# Reading a nanobody interface through its mutants

The target is a T9SS type A sorting domain-containing protein from Flavobacterium, and the sequence used here may be just one domain of it. The site is a set of strands and adjoining loops where hydrophobic side chains lie among charged ones.

Target sequence: MLFPNPASDDLNIEIESDIKQMVIYNEQGQQVFLGTQKKENISCLNNGVYTIKIEDEQGEIRTTKFLKK

Starting nanobody: QVQLVESGGGLVQAGGSLRLSCAASGRTSRIAAMGWFRRAPGKEREFVATISWSSGNTVYTDSVKGRFTISRDHAKNTVSLQMNSLRPEDTAVYYCAAAGIFIGMNLPEEYEYWGQGTRVTVSA

Predicted starting complex, target first:
């Protein structure tokens, strides 16, 4: 018997620009993930609230929070 | 840089319908998501629904699923919320919000731009 629970482990980012880099920080401000893709597997992260900082290819920085379930 | 203006609020009987609309102006090319939050009297602002600007993917809070439908109109830079089967607990000020990144979309901190709100009252 399988217990599929894959959706909460994928980070899917929609943004107008291509991503140069993205960094995810935990609630303590520690960097816990580094990536370059709009779709990333984040199964390594515990559930909780995170801050994500995205630099696009034009050098613009966007920062937001997200909840991992 | 982005201005949001809501419309469509009002008074309605339980079981009725309303359609909210939110028009975006200014630097709208940066919008990745638009959605709705609401604040009932004495409560914190809570997530209602959001839609991805490019993909059209939608997210709804459980209490409105099947009753509310969010949609977008690229030509008018508007998002709409069709609210059917309204209940007294849907009474709130509804806020349009927009974000430059579509990701989890159920936290107010994910949204950069906010409208001033439109009141919806559902009488028993």
């Amino acid at each position: 018997m399988l217990f599929p629970n894959p959706a909460s482990d994928d980070l899917n980012i929609e943004i107008e620009s291509d991503i140069k880099q993205m960094v995810i920080y935990n609630e303590q401000g520690q960097q816990v993930f580094l990536g370059t893709q709009k779709k990333e597997n984040i199964s390594c992260l515990n559930n909780g609230v995170y801050t994500i900082k995205i630099e696009d290819e034009q050098g613009e920085i966007r920062t937001t929070k997200f909840l991992k379930k | 840089q982005v201005q949001l203006v809501e419309s469509g609020g009002g008074l309605v009987q339980a079981g009725g319908s309303l359609r909210l609309s939110c028009a975006a102006s200014g630097r709208t090319s940066r919008i990745a998501a638009m959605g709705w939050f609401r604040r009932a009297p004495g409560k914190e602002r809570e997530f209602v629904a959001t839609i991805s600007w490019s993909s059209g993917n939608t997210v709804y809070t459980d209490s409105v699923k099947g009753r509310f439908t969010i949609s977008r109109d690229h030509a008018k830079n508007t998002v709409s919320l069709q609210m059917n089967s309204l209940r007294p607990e849907d009474t709130a000020v509804y806020y349009c919000a927009a974000a430059g990144i579509f990701i989890g979309m159920n936290l107010p901190e994910e949204y950069e731009y906010w409208g001033q709100g439109t009141r919806v009252t559902v009488s028993a």

All structures and binding outcomes described here come from computation rather than measurement. Residues are numbered sequentially along each chain, not by an antibody scheme.

At the start, the binder's CDR3 lies against the target's strands and a neighbouring loop, CDR2 meets target Glu14, and CDR1 reaches target Glu60. Each mutant is made from, and compared with, the parent sequence, meaning the best design so far. Replacements always refer to the binder.

## 1. p.Ser52Tyr/p.Ile103Val

Ser52 in CDR2 hydrogen-bonds to target Glu14, while Ile103 in CDR3 rests against target Leu11, Ile52 and Phe66. The double mutant is a poorer predicted binder and is set aside. It cannot be placed reliably on the target. Tyrosine may crowd its neighbours, or valine may underfill the hydrophobic patch, but the two effects cannot be separated.

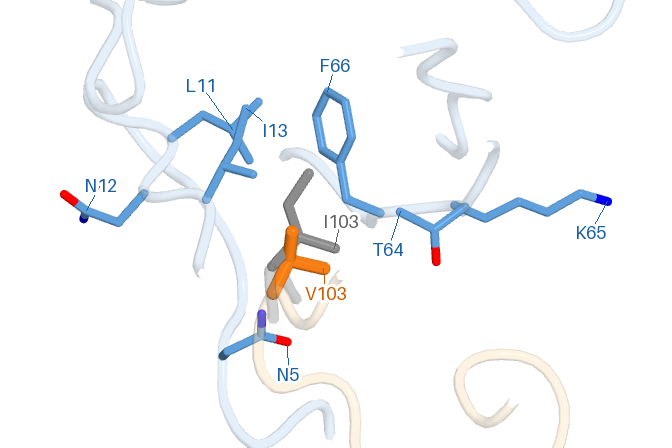
The p.Ile103Val replacement, with the old side chain in gray, the new one in orange, and target residues including Leu11, Ile13 and Phe66 in blue. Only one of the repeated predictions is pictured each time, with dashes for its possible hydrogen bonds; the text follows the consensus of the predictions, so the two can differ.

## 2. p.Gly104His

Gly104 in CDR3 has no lasting contact with the target. Histidine here is predicted to be harmful, so glycine stays. No dependable binding arrangement emerges. Lost contacts cannot explain this, although the loop may need glycine's small size or backbone freedom.

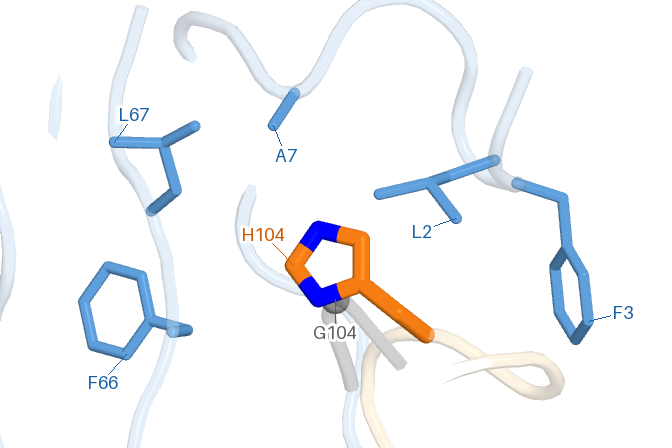
The p.Gly104His replacement near target Phe3, Phe66 and Leu67.

## 3. p.Ser52Glu

Glutamate replaces the CDR2 serine that hydrogen-bonds to target Glu14. This mutant is expected to be a weaker binder and is not kept. Its position on the target is uncertain. A longer side chain may fit badly here, and its negative charge could also repel Glu14.

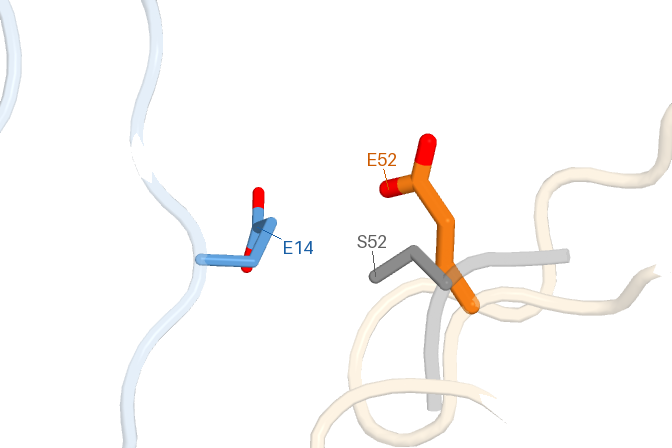
The p.Ser52Glu replacement beside target Glu14.

## 4. p.Gly100Asp

Gly100 in CDR3 makes a backbone hydrogen bond with target Arg62. Aspartate is predicted to be harmless but brings no clear gain, leaving the parent sequence unchanged. Asp100 only grazes target Glu14, Ile15 and Arg62. Its charge suits an arginine partner, but it may be too short to form a good salt bridge.

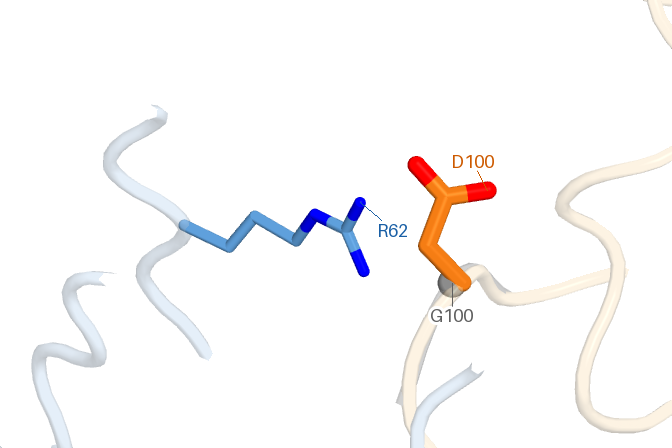
The p.Gly100Asp replacement beside target Arg62.

## 5. p.Ser52Arg

Ser52, the CDR2 hydrogen-bond partner of target Glu14, now becomes a long, positive residue. The result is a poorer predicted binder, and serine remains. The modelled complex is too uncertain to interpret. Since both charges fare badly here, limited room is a likelier explanation than charge alone.

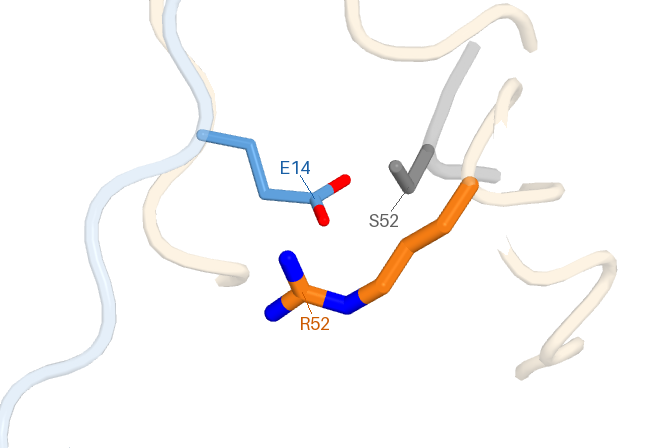
The p.Ser52Arg replacement beside target Glu14.

## 6. p.Gly100Ala/p.Phe102Arg

In CDR3, Gly100 hydrogen-bonds to target Arg62, and Phe102 lies against target Glu14, sharing a backbone-to-backbone hydrogen bond with it. Together the replacements are predicted to be harmful, and neither is kept. The mutant has no well-defined placement. Losing the aromatic ring could matter, as could restricting the backbone with alanine.

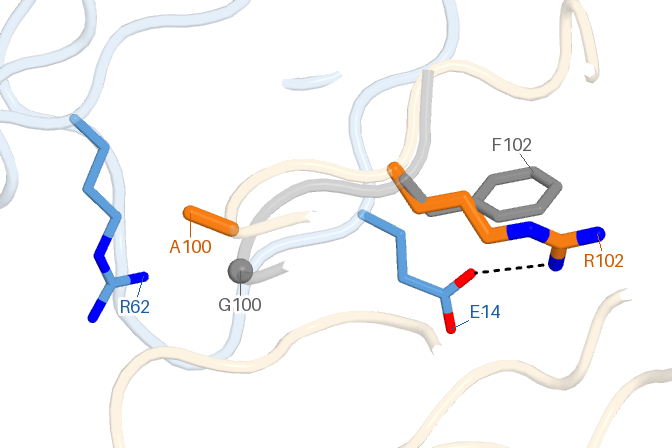
The p.Gly100Ala/p.Phe102Arg replacements with target Glu14 and Arg62.

## 7. p.Glu110Asp

Glu110 in CDR3 just brushes target Thr64, and aspartate keeps its charge on a shorter side chain. A weaker binder is expected, so the parent sequence stands. No trustworthy complex is obtained. The faint original contact does not explain this, though reach may matter at this position.

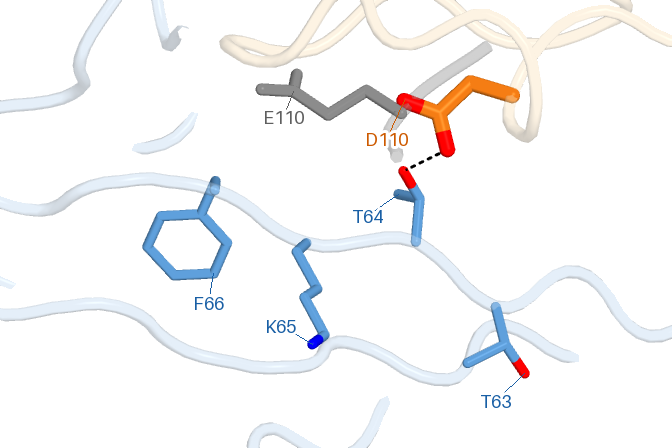
The p.Glu110Asp replacement alongside target Thr63, Thr64, Lys65 and Phe66.

## 8. p.Gly100Glu

Glutamate replaces the CDR3 glycine that meets target Arg62 through a backbone hydrogen bond. This mutant is a better predicted binder and becomes the parent sequence. Glu100 forms a salt bridge with target Arg62, and binder Leu107 gains contact with target Lys65 and Leu67. Glutamate is one methylene group longer than aspartate, which probably lets it make the charge pairing that Asp100 misses.

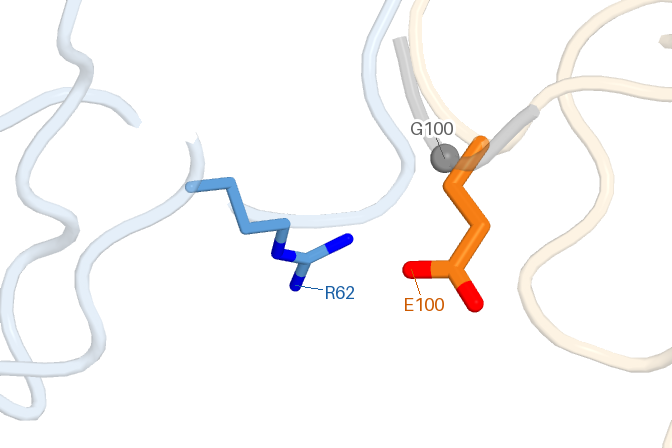
The p.Gly100Glu replacement beside target Arg62.

## 9. p.Ile103His/p.Glu110Val

In the new parent's CDR3, Ile103 nestles among target Leu11, Ile13, Ile52 and Phe66, and Glu110 leans on target Lys65. The mutant is expected to be a much weaker binder and is discarded. How it would sit on the target is unclear. Polar histidine probably suits the hydrophobic patch poorly, while valine removes an acid near a lysine. Either or both could be responsible.

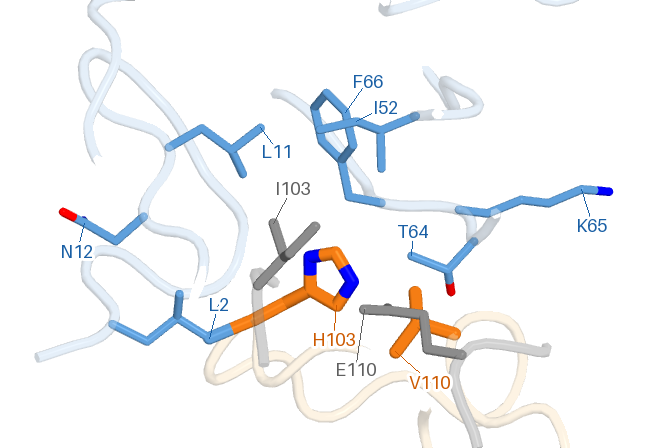
The p.Ile103His/p.Glu110Val replacements with target Leu11, Ile52, Lys65 and Phe66.

## 10. p.Phe102Tyr/p.Glu110Gln

These CDR3 replacements add a hydroxyl to the ring lying against target Glu14 and neutralize the acid touching target Lys65. The pair is predicted to be harmful and is not carried forward.

Tyr102 keeps the Glu14 contacts, and Gln110 hydrogen-bonds to the backbone of Lys65. However, the binder shifts, separating its Ser55 from target Glu14, its Ile103 from target Ile52, and its Leu107 from target Lys65. These losses may outweigh the new bond, but cannot be assigned to either replacement.

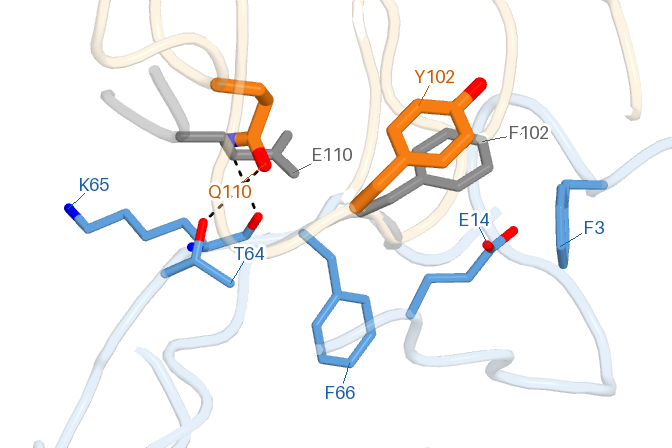
The p.Phe102Tyr/p.Glu110Gln replacements with target Glu14, Thr64, Lys65 and Phe66.

## 11. p.Ile103Leu

Leucine replaces its isomer in CDR3, at the position facing target Leu11, Ile13, Ile52 and Phe66. It gives a poorer predicted binder, so isoleucine is retained.

Leu103 trades target Ile52 for Thr64, and the binder moves. Its Arg30 gains a salt bridge with target Asp56, but its Ser54 and Ser55 lose their hydrogen bonds to target Glu14, and its Leu107 leaves target Lys65. The patch appears to select for side-chain shape as well as hydrophobicity.

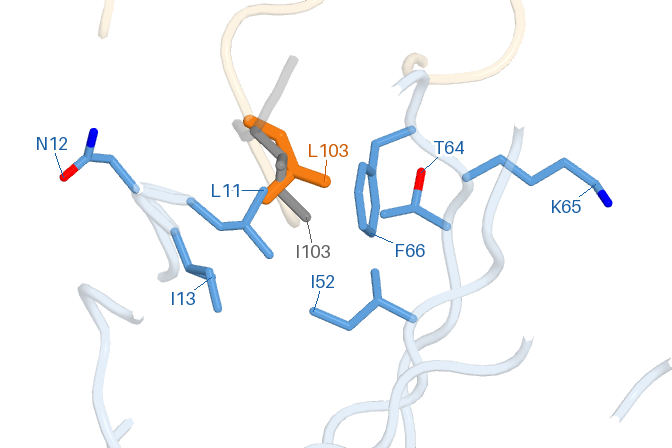
The p.Ile103Leu replacement among target Leu11, Ile13, Ile52, Thr64 and Phe66.

## 12. p.Phe102Met

Phe102 in CDR3 touches target Glu14 and pairs with its backbone. With methionine, the nanobody is expected to be a weaker binder, and the parent sequence stays. Met102 preserves both interactions, yet binder Ser54 and Ser55 lose their bonds to Glu14, and binder Leu107 loses target Lys65. The rigid ring may help hold nearby loops in place better than a flexible chain does.

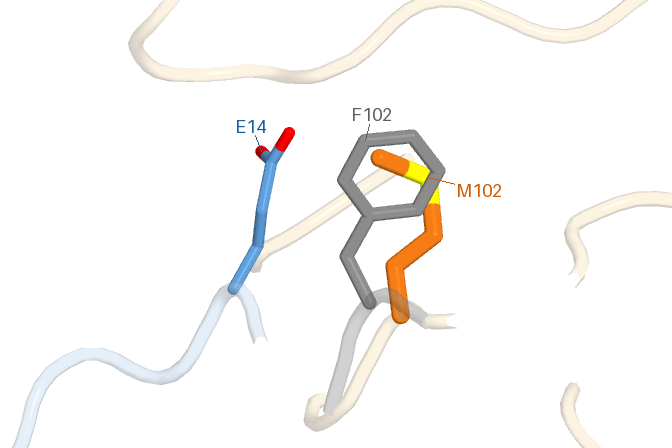
The p.Phe102Met replacement beside target Glu14.

## 13. p.Met105Gly

Met105 sits in CDR3 without consistently touching the target. Removing its side chain yields a far better predicted binder, which becomes the parent sequence.

Gly105 has no persistent target contact either. Elsewhere, binder Glu109 comes against target Lys65, while binder Ser55 loses its hydrogen bond to target Glu14. These changes do not explain so large a gain. Glycine may let the loop adopt a more suitable shape, or relieve crowding caused by methionine.

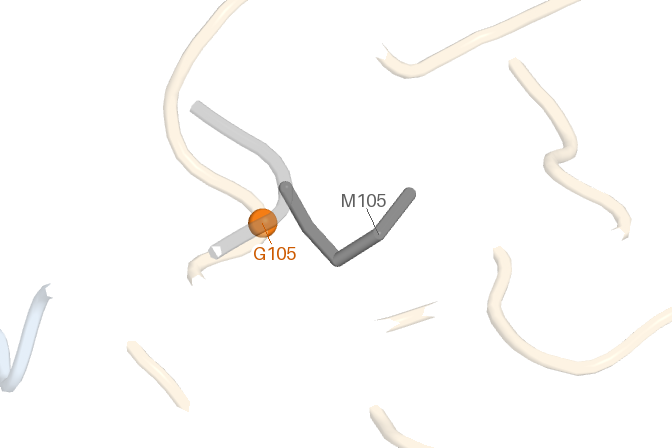
The p.Met105Gly replacement, with no target residue near enough to be drawn.

## 14. p.Ile101Val

Ile101 in CDR3 fits against target Ile15, Ile54, Arg62 and Thr64. Trimming it to valine is predicted to be harmful, and the replacement is dropped. Val101 touches the same residues, although binder Arg30 loses contact with target Glu16. With one carbon fewer, valine probably fills the space less completely.

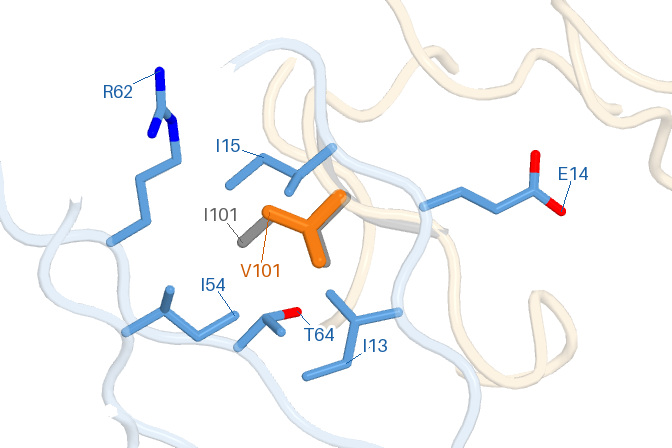
The p.Ile101Val replacement among target Ile15, Ile54, Arg62 and Thr64.

## 15. p.Arg30Gln

Arg30 in CDR1 forms a salt bridge with target Glu60 and touches target Glu16 and Arg62, the latter carrying the same positive charge. The glutamine mutant is a poorer predicted binder, so arginine stays.

Gln30 hydrogen-bonds to target Arg62, but the salt bridge is gone. Binder Ser55 regains target Glu14, while binder Leu107 loses target Leu67. Arginine's salt bridge and packing seem to be worth more than relief from the nearby like charge.

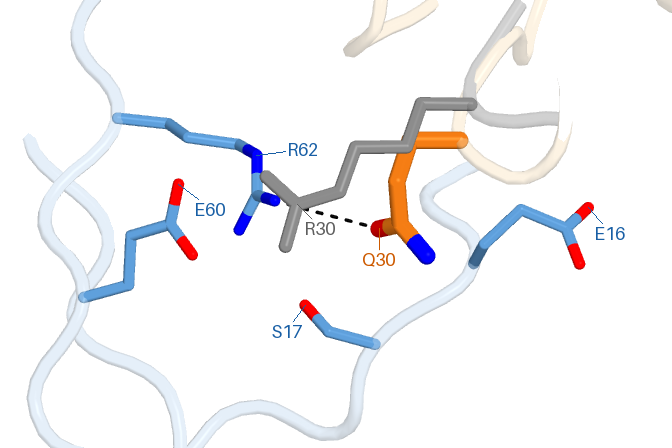
The p.Arg30Gln replacement with target Glu16, Glu60 and Arg62.

## 16. p.Ser52Gly/p.Asn57Arg

In CDR2, Ser52 hydrogen-bonds to target Glu14, whereas Asn57 has no regular target partner. The combination is predicted to be helpful, and both replacements enter the parent sequence.

Arg57 forms a salt bridge with Glu14, which Gly52 only skims. Binder Ser55 gains a hydrogen bond to that glutamate as binder Ser54 loses its own. Position 57 may offer arginine a better approach than position 52, perhaps with glycine making room, but neither replacement is tested alone.

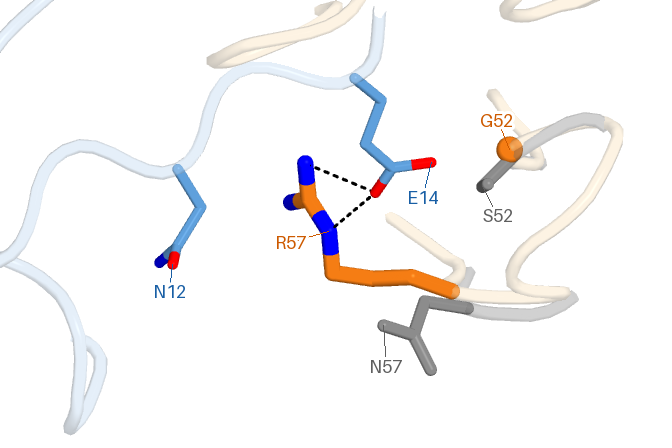
The p.Ser52Gly/p.Asn57Arg replacements with target Asn12 and Glu14.

## 17. p.Ile101Arg

Arginine replaces the CDR3 isoleucine surrounded by target Ile15, Ile54, Arg62 and Thr64. This mutant is expected to be a far weaker binder and is not kept. No convincing complex is predicted. A long, charged side chain probably fits poorly in this partly hydrophobic space and may be repelled by target Arg62.

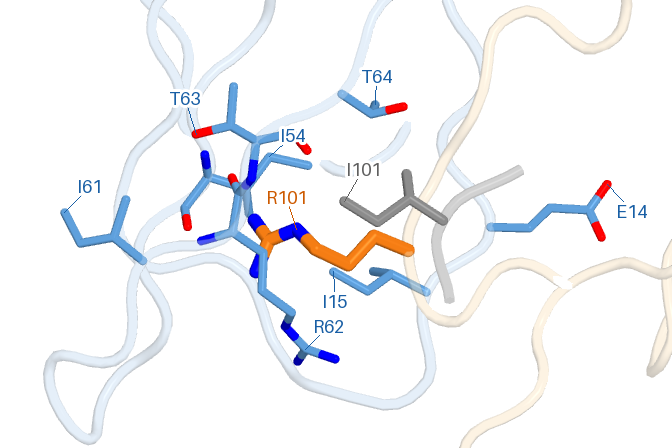
The p.Ile101Arg mutant laid onto its parent's pose, with target Ile15, Ile54, Arg62 and Thr64.

## The resulting design

The best design in the series carries p.Ser52Gly/p.Asn57Arg/p.Gly100Glu/p.Met105Gly. It is a far better predicted binder than the starting nanobody, and its interface is modelled with confidence.

Final nanobody: QVQLVESGGGLVQAGGSLRLSCAASGRTSRIAAMGWFRRAPGKEREFVATIGWSSGRTVYTDSVKGRFTISRDHAKNTVSLQMNSLRPEDTAVYYCAAAEIFIGGNLPEEYEYWGQGTRVTVSA

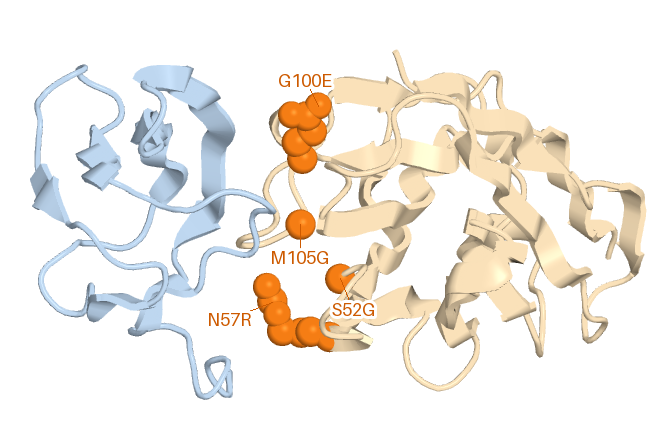
The whole final complex, with the target in pale blue, the binder in pale orange, and side chains that differ from the start as orange spheres.

## What this target wants from a binder

The predictions favor a closely fitted hydrophobic centre in CDR3. Binder Ile101 meets target Ile15, Ile54, Arg62 and Thr64, and binder Ile103 meets target Leu11, Ile13, Ile52 and Phe66. Between them, phenylalanine is preferred at position 102, whose backbone pairs with target Glu14. Binder Leu107 extends the contact across target Lys65, Phe66 and Leu67.

Around that centre, they favor complementary charges with enough reach: binder Glu100 for target Arg62, binder Arg30 for target Glu60, and binder Glu110 beside target Lys65. Target Glu14 is well served by binder Arg57 combined with Gly52, along with a hydrogen bond from binder Ser55. Glycine is also favored at binder positions 104 and 105, possibly for the sake of loop shape.

The predictions argue against large side chains at binder position 52, arginine or other polar residues in place of the central isoleucines, and a shorter acid at position 110. Even valine at 101 or leucine at 103 is expected to weaken binding, so chemical similarity alone is a poor guide at the centre of this interface.